# Mutating a nanobody against a radical SAM protein

Our target was a radical SAM protein from Planctomycetota, or possibly one domain of it: MADISLKSGGCIKFDLKAYDEGLNRALCGVTNKRTLENFERLSFYIKKRPVPPFLVASTLLVPGYVDEQEVEYLAKFIASLDRNIPYSLLAFYPHFYMDDLPTTSRMHALRCQDIARGAGLKHVRIGNVHLLGDAY

We started from this nanobody: QVQLQESGGGLVQAGGSLRLSCAASGTISTMLEIGWYRQAPGKERELVAGILRFGSTEYADSVKSRFTISRDNAKNTVYLQMNSLKPEDTAVYYCAAKTFRDVLGNYWGQGTQVTVSS

Predicted complex (target, then binder):
């Protein structure tokens, strides 16, 4: 599901959960098609403005679900639109209905960061770093 | 490993129209971008029009309102409808595609000549 928020001065943030439709449905019960379409369309509208708002993407690194291959696909998709779009890889914290999963491992996050940079993205950060673990 | 074949180029009078076609060997609906570049003699290759993975289109300012890019996924073909052609549009037109294999580069067709006489 897309999560668009605006800051004063124009920041629009998208939560890109997965590139693969089947995985997106497993994670949140809906297709990602409209979310990816809207991200693509918005990236074009923003480029055309004289003072564009800042577009940002993020992906939650759900252990066992969002792996290096998914991050690679998402990063390549984002890079194909604009290599300067900041991309945040967010550490996962277990919730009640997913409490059997560990937090995102530090090595998993670092490998995904390297992969996203290798896809051509210039601004890749790991968010929620205080939640990173070593379970895997 | 993606092969692109352009067709539809030729000689046309100023003010006329042409429709270029690009047939692809790979599935165009999954490509990150597919579109058209052109190169006039002595000039660098420039983007003319592109259509992105989910249907967004972009155009060079010089061709806006005159050219229209479209995609037919069933025929696996991309079209460039060129109206109100000008001598400045004379160039070799190349189909180009971007896939997940290399987002920093393109696969290229061989090109088709478009010549607009005044």
């Amino acid at each position: 599901m897309a999560d668009i928020s605006l800051k004063s001065g124009g920041c629009i943030k998208f939560d890109l959960k997965a590139y693969d439709e089947g995985l997106n449905r497993a994670l949140c019960g809906v297709t990602n098609k409209r979310t990816l379409e809207n991200f693509e369309r918005l990236s074009f509208y923003i480029k055309k403005r004289p003072v564009p708002p800042f577009l940002v993407a993020s992906t939650l690194l759900v252990p066992g679900y969002v792996d290096e291959q998914e991050v690679e696909y998402l990063a390549k998709f984002i890079a194909s639109l604009d290599r300067n779009i900041p991309y945040s890889l967010l550490a996962f914290y277990p919730h009640f209905y997913m409490d059997d999963l560990p937090t995102t491992s530090r090595m998993h996050a670092l490998r995904c960061q390297d992969i996203a940079r290798g896809a051509g993205l210039k601004h890749v950060r790991i968010g929620n770093v205080h939640l990173l673990g070593d379970a895997y | 490993q993606v092969q692109l074949q352009e067709s539809g180029g030729g000689l046309v009078q100023a003010g006329g129209s042409l429709r270029l076609s690009c047939a692809a060997s790979g599935t165009i609906s999954t490509m990150l971008e597919i579109g058209w570049y052109r190169q006039a003699p002595g000039k660098e290759r420039e983007l003319v029009a592109g259509i992105l993975r989910f249907g967004s289109t972009e155009y060079a300012d010089s061709v806006k309102s005159r050219f229209t890019i479209s995609r037919d996924n069933a025929k696996n073909t991309v079209y460039l409808q060129m109206n109100s052609l000008k001598p400045e549009d004379t160039a070799v037109y190349y189909c180009a595609a971007k896939t997940f294999r290399d987002v920093l580069g393109n696969y290229w067709g061989q090109g088709t000549q478009v010549t607009v006489s005044s």

Residues are numbered sequentially along each chain, not by an antibody scheme. All structures and binding changes came from computation, with nothing measured at the bench.

The site was mostly helical. One stretch of the target offered Leu36, Glu37, Glu40 and Phe44, another offered Tyr73, Lys76, Phe77 and Ser80, and a loop supplied Tyr19. The binder's CDR2 lay mainly along the first stretch, while CDR1 and CDR3 met the second. Each mutant was built on the baseline, the best design so far, and compared with it.

## Leu52 to Met

Against the starting design, Leu52 to Met won on predicted binding. Both side chains in this CDR2 position packed against the target's Glu40 and Phe44, and the binder's Arg53 now also touched target Phe77. Flexible methionine may have settled more comfortably on the same surface. This became the baseline.

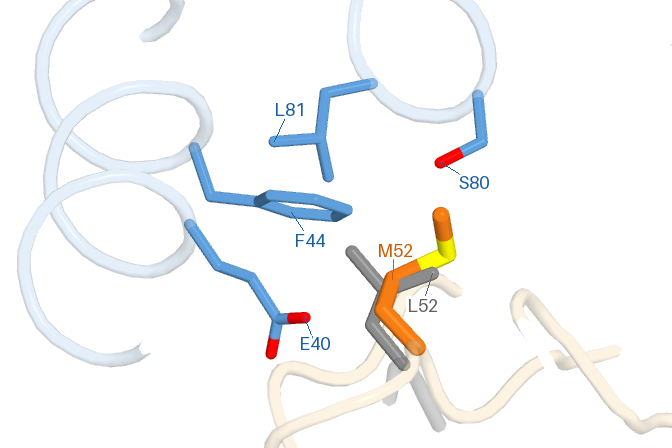
Leu52 to Met near target Glu40, Phe44, Ser80 and Leu81, with the old side chain gray, the new one orange and target residues blue. These views use one predicted model apiece and draw its polar contacts as dashes; the discussion ignores those that don't recur across predictions.

## Arg53 to Phe

With Arg53 changed to Phe, the binder was predicted to be far inferior. Arginine had hydrogen-bonded to the target's Tyr19 and leaned on its Phe77. The mutant had no reliable pose, so we can only suspect that a rigid ring fitted poorly here.

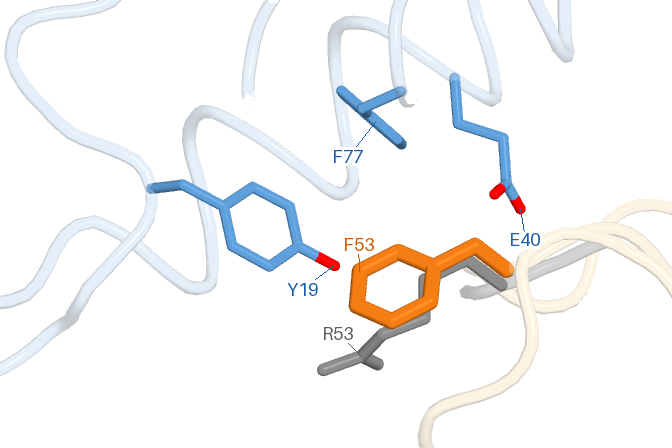
Arg53 to Phe, laid onto the earlier pose, with target Tyr19, Glu40 and Phe77.

## Met52 to Arg

The binder bearing Met52 to Arg was expected to stick about as well as the baseline. Arginine kept the packing on target Glu40 and Phe44, reached Leu81 and hydrogen-bonded to the Ser80 backbone. Contacts from the binder's Arg53 and Val103 slipped, perhaps cancelling the gain. We kept methionine.

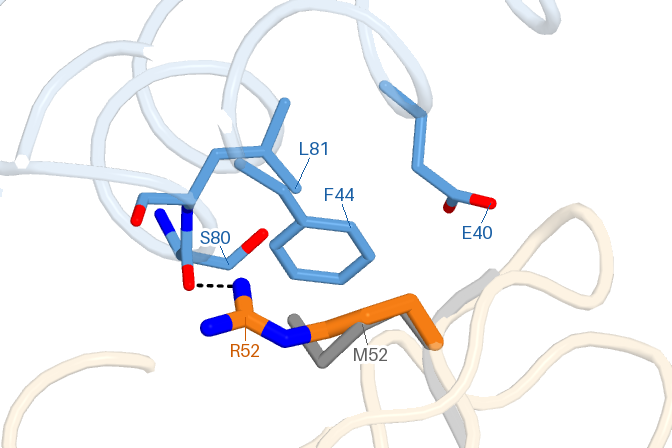
Met52 to Arg with target Glu40, Phe44, Ser80 and Leu81.

## Leu104 to Asp

Following Leu104 to Asp, modelled binding was about unchanged. This CDR3 leucine had only grazed the target's Arg83, Ala119 and Gly120. Aspartate found no lasting partner, even with that arginine nearby, and leucine stayed.

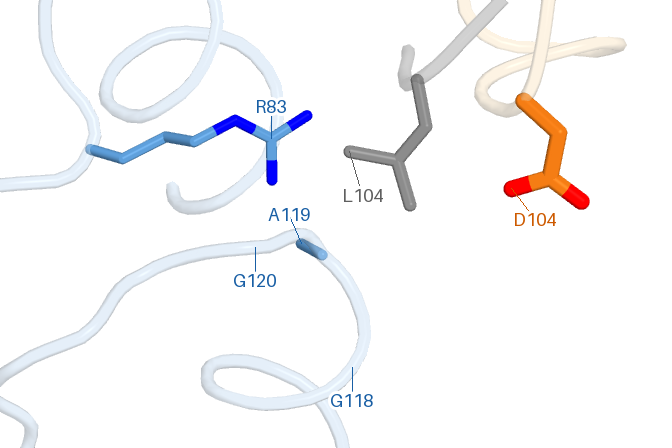
Leu104 to Asp with target Arg83, Gly118, Ala119 and Gly120.

## Leu32 to Trp and Phe54 to Tyr

Leu32 to Trp with Phe54 to Tyr left the predicted hold far looser. In CDR1, Leu32 had rested on target Lys76, Phe77 and Ser80, while Phe54 in CDR2 lay against Leu36, Glu37, Glu40 and Phe77. No dependable pose emerged, and either enlargement could have crowded the site.

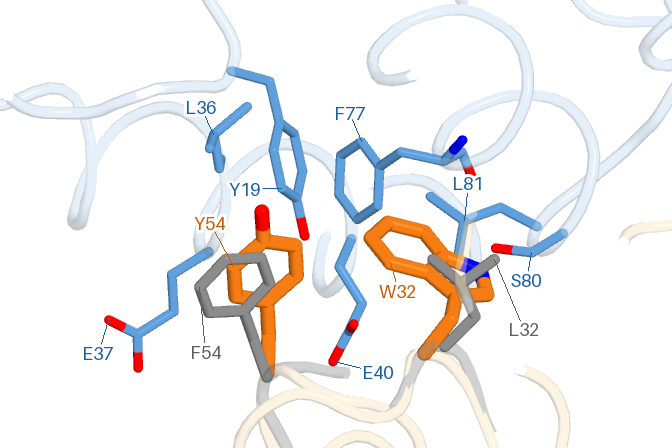
Leu32 to Trp and Phe54 to Tyr, laid onto the earlier pose, with target Leu36, Glu40, Phe77 and Ser80.

## Met31 to Phe and Ser56 to Thr

Met31 to Phe with Ser56 to Thr came out ahead on computed binding. Position 31 had no steady target contact before or after. Threonine kept serine's hydrogen bonds to target Glu40 and its packing on Phe44, and the binder's Phe54 gained target Tyr19. The added methyl may have steadied CDR2, but we could not apportion credit. Both mutations entered the baseline.

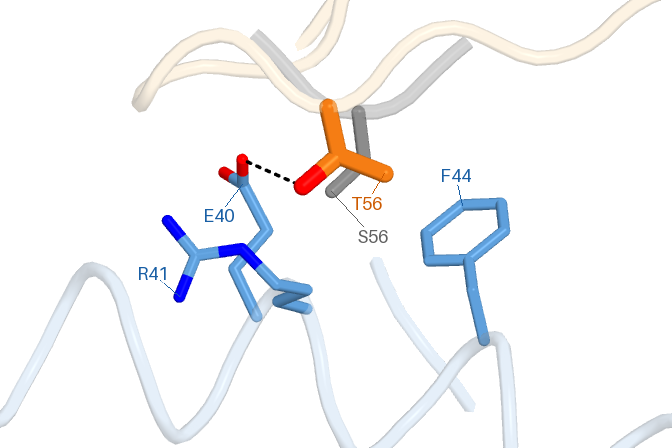
Ser56 to Thr with target Glu40, Arg41 and Phe44.

## Phe54 to Tyr

With Phe54 to Tyr alone, we got a far poorer predicted binder. The pose changed: tyrosine left the patch around target Leu36 and Phe77, hydrogen-bonding to Glu72 and packing on Asp114, Ile115 and Gly118. The original niche apparently had no place for a hydroxyl.

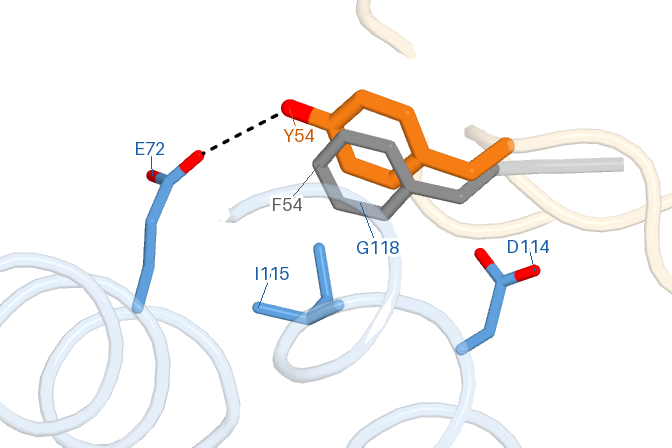
Phe54 to Tyr, with the old binder laid onto the new pose, near target Glu72, Asp114, Ile115 and Gly118.

## Leu32 to Ile

The Leu32 to Ile mutant was expected to stick far worse than the baseline. Leucine had packed on the target's Phe77 and Ser80, but its isomer gave no trustworthy pose. Since the two differ only in branching, shape probably mattered as well as hydrophobicity.

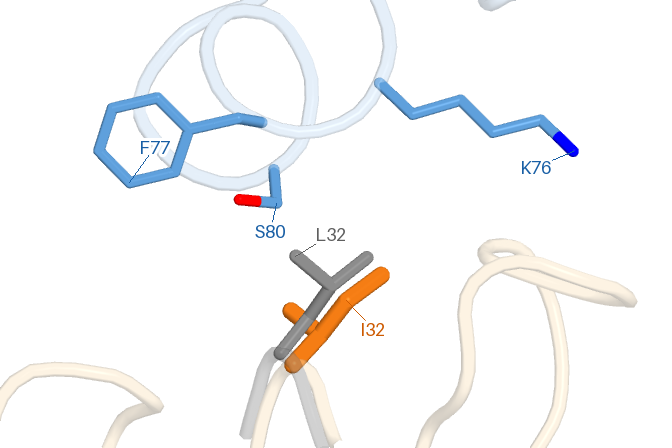
Leu32 to Ile with target Lys76, Phe77 and Ser80.

## Phe54 to Tyr and Gly55 to Pro

After Phe54 to Tyr and Gly55 to Pro, modelled binding fell sharply, and the pose was uncertain. Both original backbones had hydrogen-bonded to target Glu40. Proline lacks an amide hydrogen and restricts a turn, but the tyrosine alone could account for this loss.

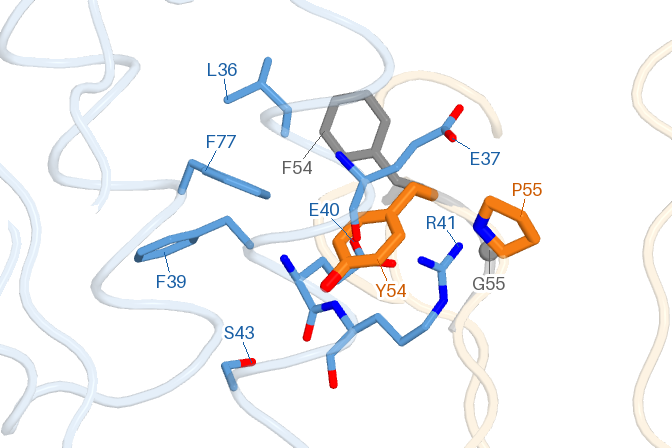
Phe54 to Tyr and Gly55 to Pro, laid onto the earlier pose, with target Leu36, Glu37, Glu40 and Phe77.

## Met52 to Gly and Arg53 to Leu

Met52 to Gly with Arg53 to Leu greatly loosened the predicted grip. Glycine hardly reached target Glu40 and Phe44. Leucine kept the backbone bond to Glu40 and touched Phe77, but gave up the hydrogen bond to Tyr19. Stripping the side chain from position 52 plausibly cost packing, though the pair was not separated.

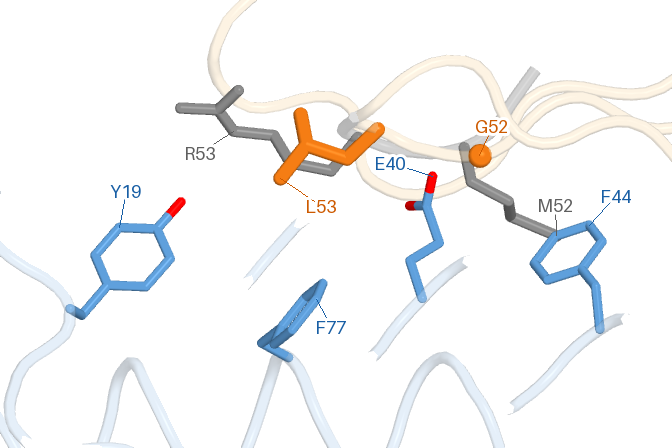
Met52 to Gly and Arg53 to Leu with target Tyr19, Glu40, Phe44 and Phe77.

## Leu32 to Asn and Phe54 to Arg

Leu32 to Asn with Phe54 to Arg lost heavily on computed binding and yielded no credible pose. Both original side chains had covered the target's Phe77, which polar replacements presumably suited poorly.

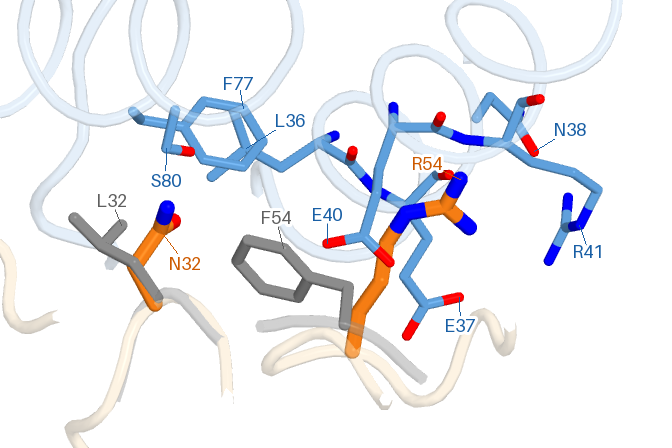
Leu32 to Asn and Phe54 to Arg, laid onto the earlier pose, with target Leu36, Glu40, Phe77 and Ser80.

## Leu32 to Asp

With Leu32 changed to Asp, the predicted binder was much weaker and could not be placed reliably. A carboxylate pressed against target Phe77 would be costly to strip of water, on top of losing leucine's fit.

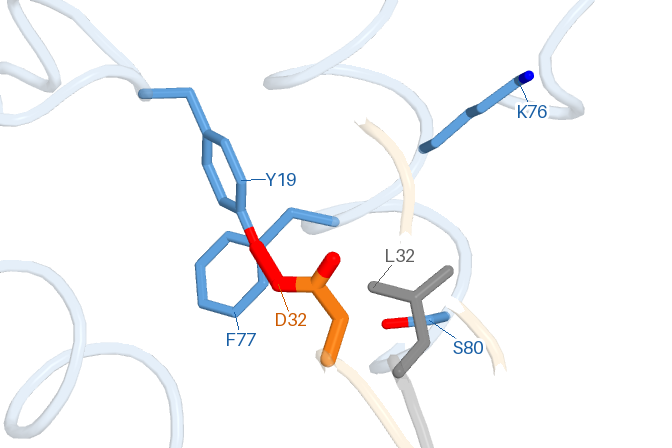
Leu32 to Asp with target Tyr19, Lys76, Phe77 and Ser80.

## Met52 to Leu and Arg53 to Tyr

The binder carrying Met52 to Leu and Arg53 to Tyr was expected to stick far less well, and its pose was unresolved. Leu52 had packed on target Glu40 and Phe44 in the starting design, so suspicion fell mainly on the ring replacing arginine beside target Tyr19.

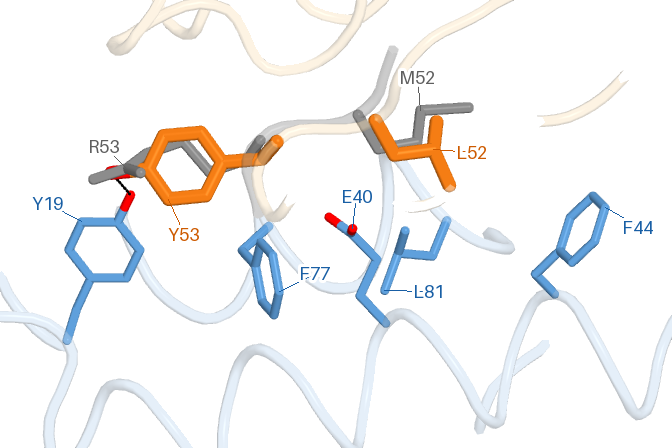
Met52 to Leu and Arg53 to Tyr with target Tyr19, Glu40, Phe44 and Phe77.

## Glu33 to Lys and Arg53 to Leu

Following Glu33 to Lys and Arg53 to Leu, the target was predicted to be bound better. Leucine traded arginine's hydrogen bond to target Tyr19 for packing on Tyr19 and Phe77, and kept the backbone bond to Glu40. Position 33 made no steady contact either way, though the charge reversal might have acted indirectly. We carried both forward without knowing their shares. Leu53's success here also pointed to Gly52 as the likelier problem earlier.

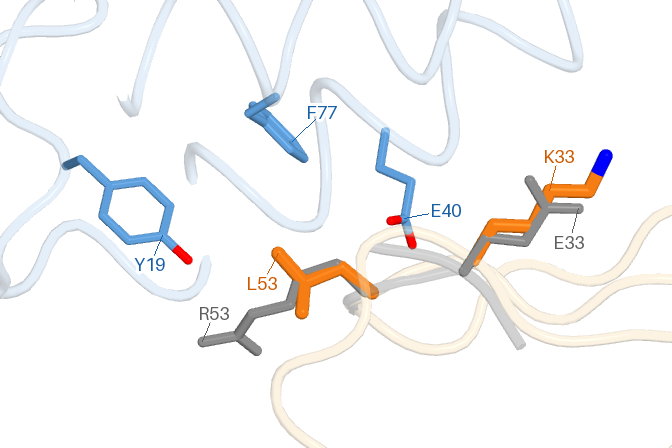
Glu33 to Lys and Arg53 to Leu with target Tyr19, Glu40 and Phe77.

## Arg101 to Lys

Arg101 to Lys left the modelled hold about as it was. Either CDR3 side chain merely brushed the target's Lys76, so little was probably at stake. Arginine stayed.

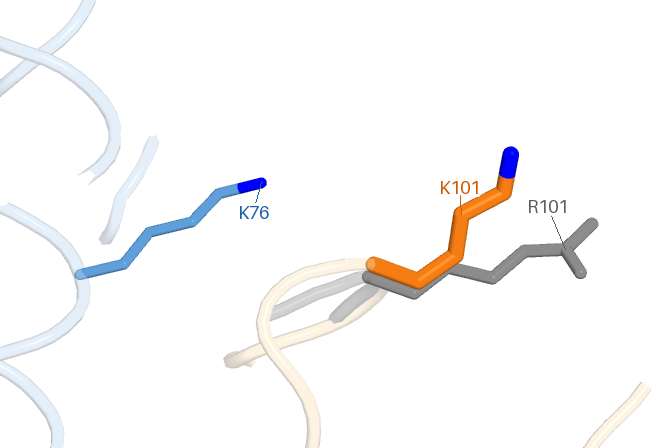
Arg101 to Lys with target Lys76.

## Leu32 to Met and Thr56 to Ser

Leu32 to Met with Thr56 to Ser fell far behind on predicted binding. Methionine still touched target Phe77 and Ser80. Serine still bonded to Glu40 but lost threonine's packing on Arg41, and the binder's Leu53 lost target Tyr19. Such modest changes did not fully explain so large a drop.

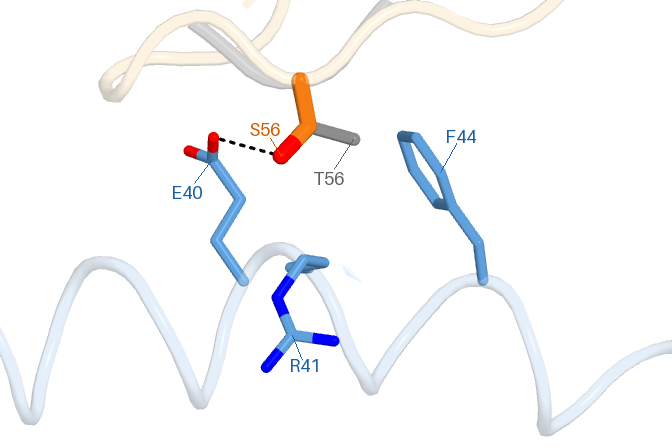
Thr56 to Ser with target Glu40, Arg41 and Phe44.

## Leu53 to Tyr and Phe100 to Tyr

With Leu53 and Phe100 both changed to Tyr, the binder was computed to be far inferior. In CDR3, Tyr100 kept phenylalanine's packing on target Tyr19, Tyr73 and Lys76 and added a hydrogen bond to Tyr19. Tyr53, however, lost leucine's packing on Tyr19 and Phe77, making it the likelier cause.

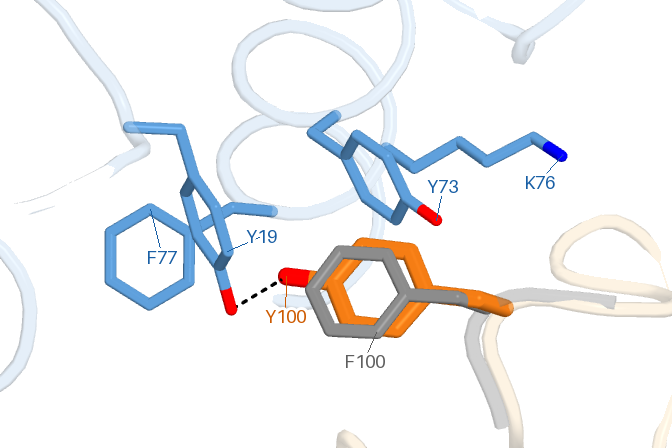
Phe100 to Tyr with target Tyr19, Tyr73, Lys76 and Phe77.

## Phe100 to Asp and Arg101 to Phe

The mutant with Phe100 to Asp and Arg101 to Phe was expected to stick much worse. Aspartate kept the backbone bond to target Lys76 but lost all the ring's packing. Phe101 only skimmed Lys76, as arginine had, so the missing ring at 100 probably mattered most.

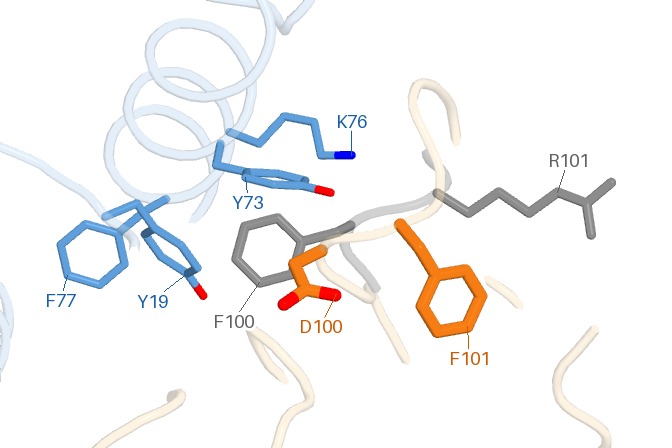
Phe100 to Asp and Arg101 to Phe with target Tyr19, Tyr73, Lys76 and Phe77.

## What the target wants

The best design carried Phe31, Lys33, Met52, Leu53 and Thr56. Its predicted binding was far better than at the start, with a moderately confident interface. Here is its sequence: QVQLQESGGGLVQAGGSLRLSCAASGTISTFLKIGWYRQAPGKERELVAGIMLFGTTEYADSVKSRFTISRDNAKNTVYLQMNSLKPEDTAVYYCAAKTFRDVLGNYWGQGTQVTVSS

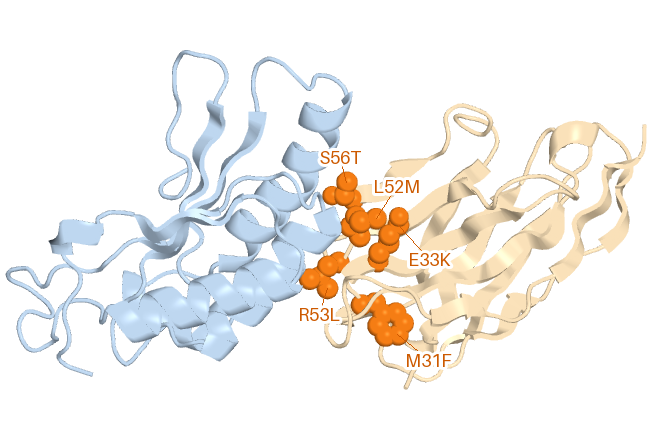
The final complex, with the target pale blue, the binder pale orange and side chains that differ from the start as orange spheres.

The predictions favored close-fitting hydrophobic side chains around the target's Phe77 and Tyr19: leucine at binder positions 32 and 53, and phenylalanine at 54 and 100. They also favored a long side chain, methionine or arginine, at 52 against target Phe44. Target Glu40 anchored CDR2 through the backbone of binder residues 53 to 56 and the hydroxyl at 56, where threonine was retained. Binder positions 101 and 104 tolerated the single changes tried.

The predictions argued against replacing Leu32, even with its isomer, adding a hydroxyl to Phe54, or putting an aromatic ring at 53. On evidence from paired mutations only, they also discouraged glycine at 52 and aspartate at 100.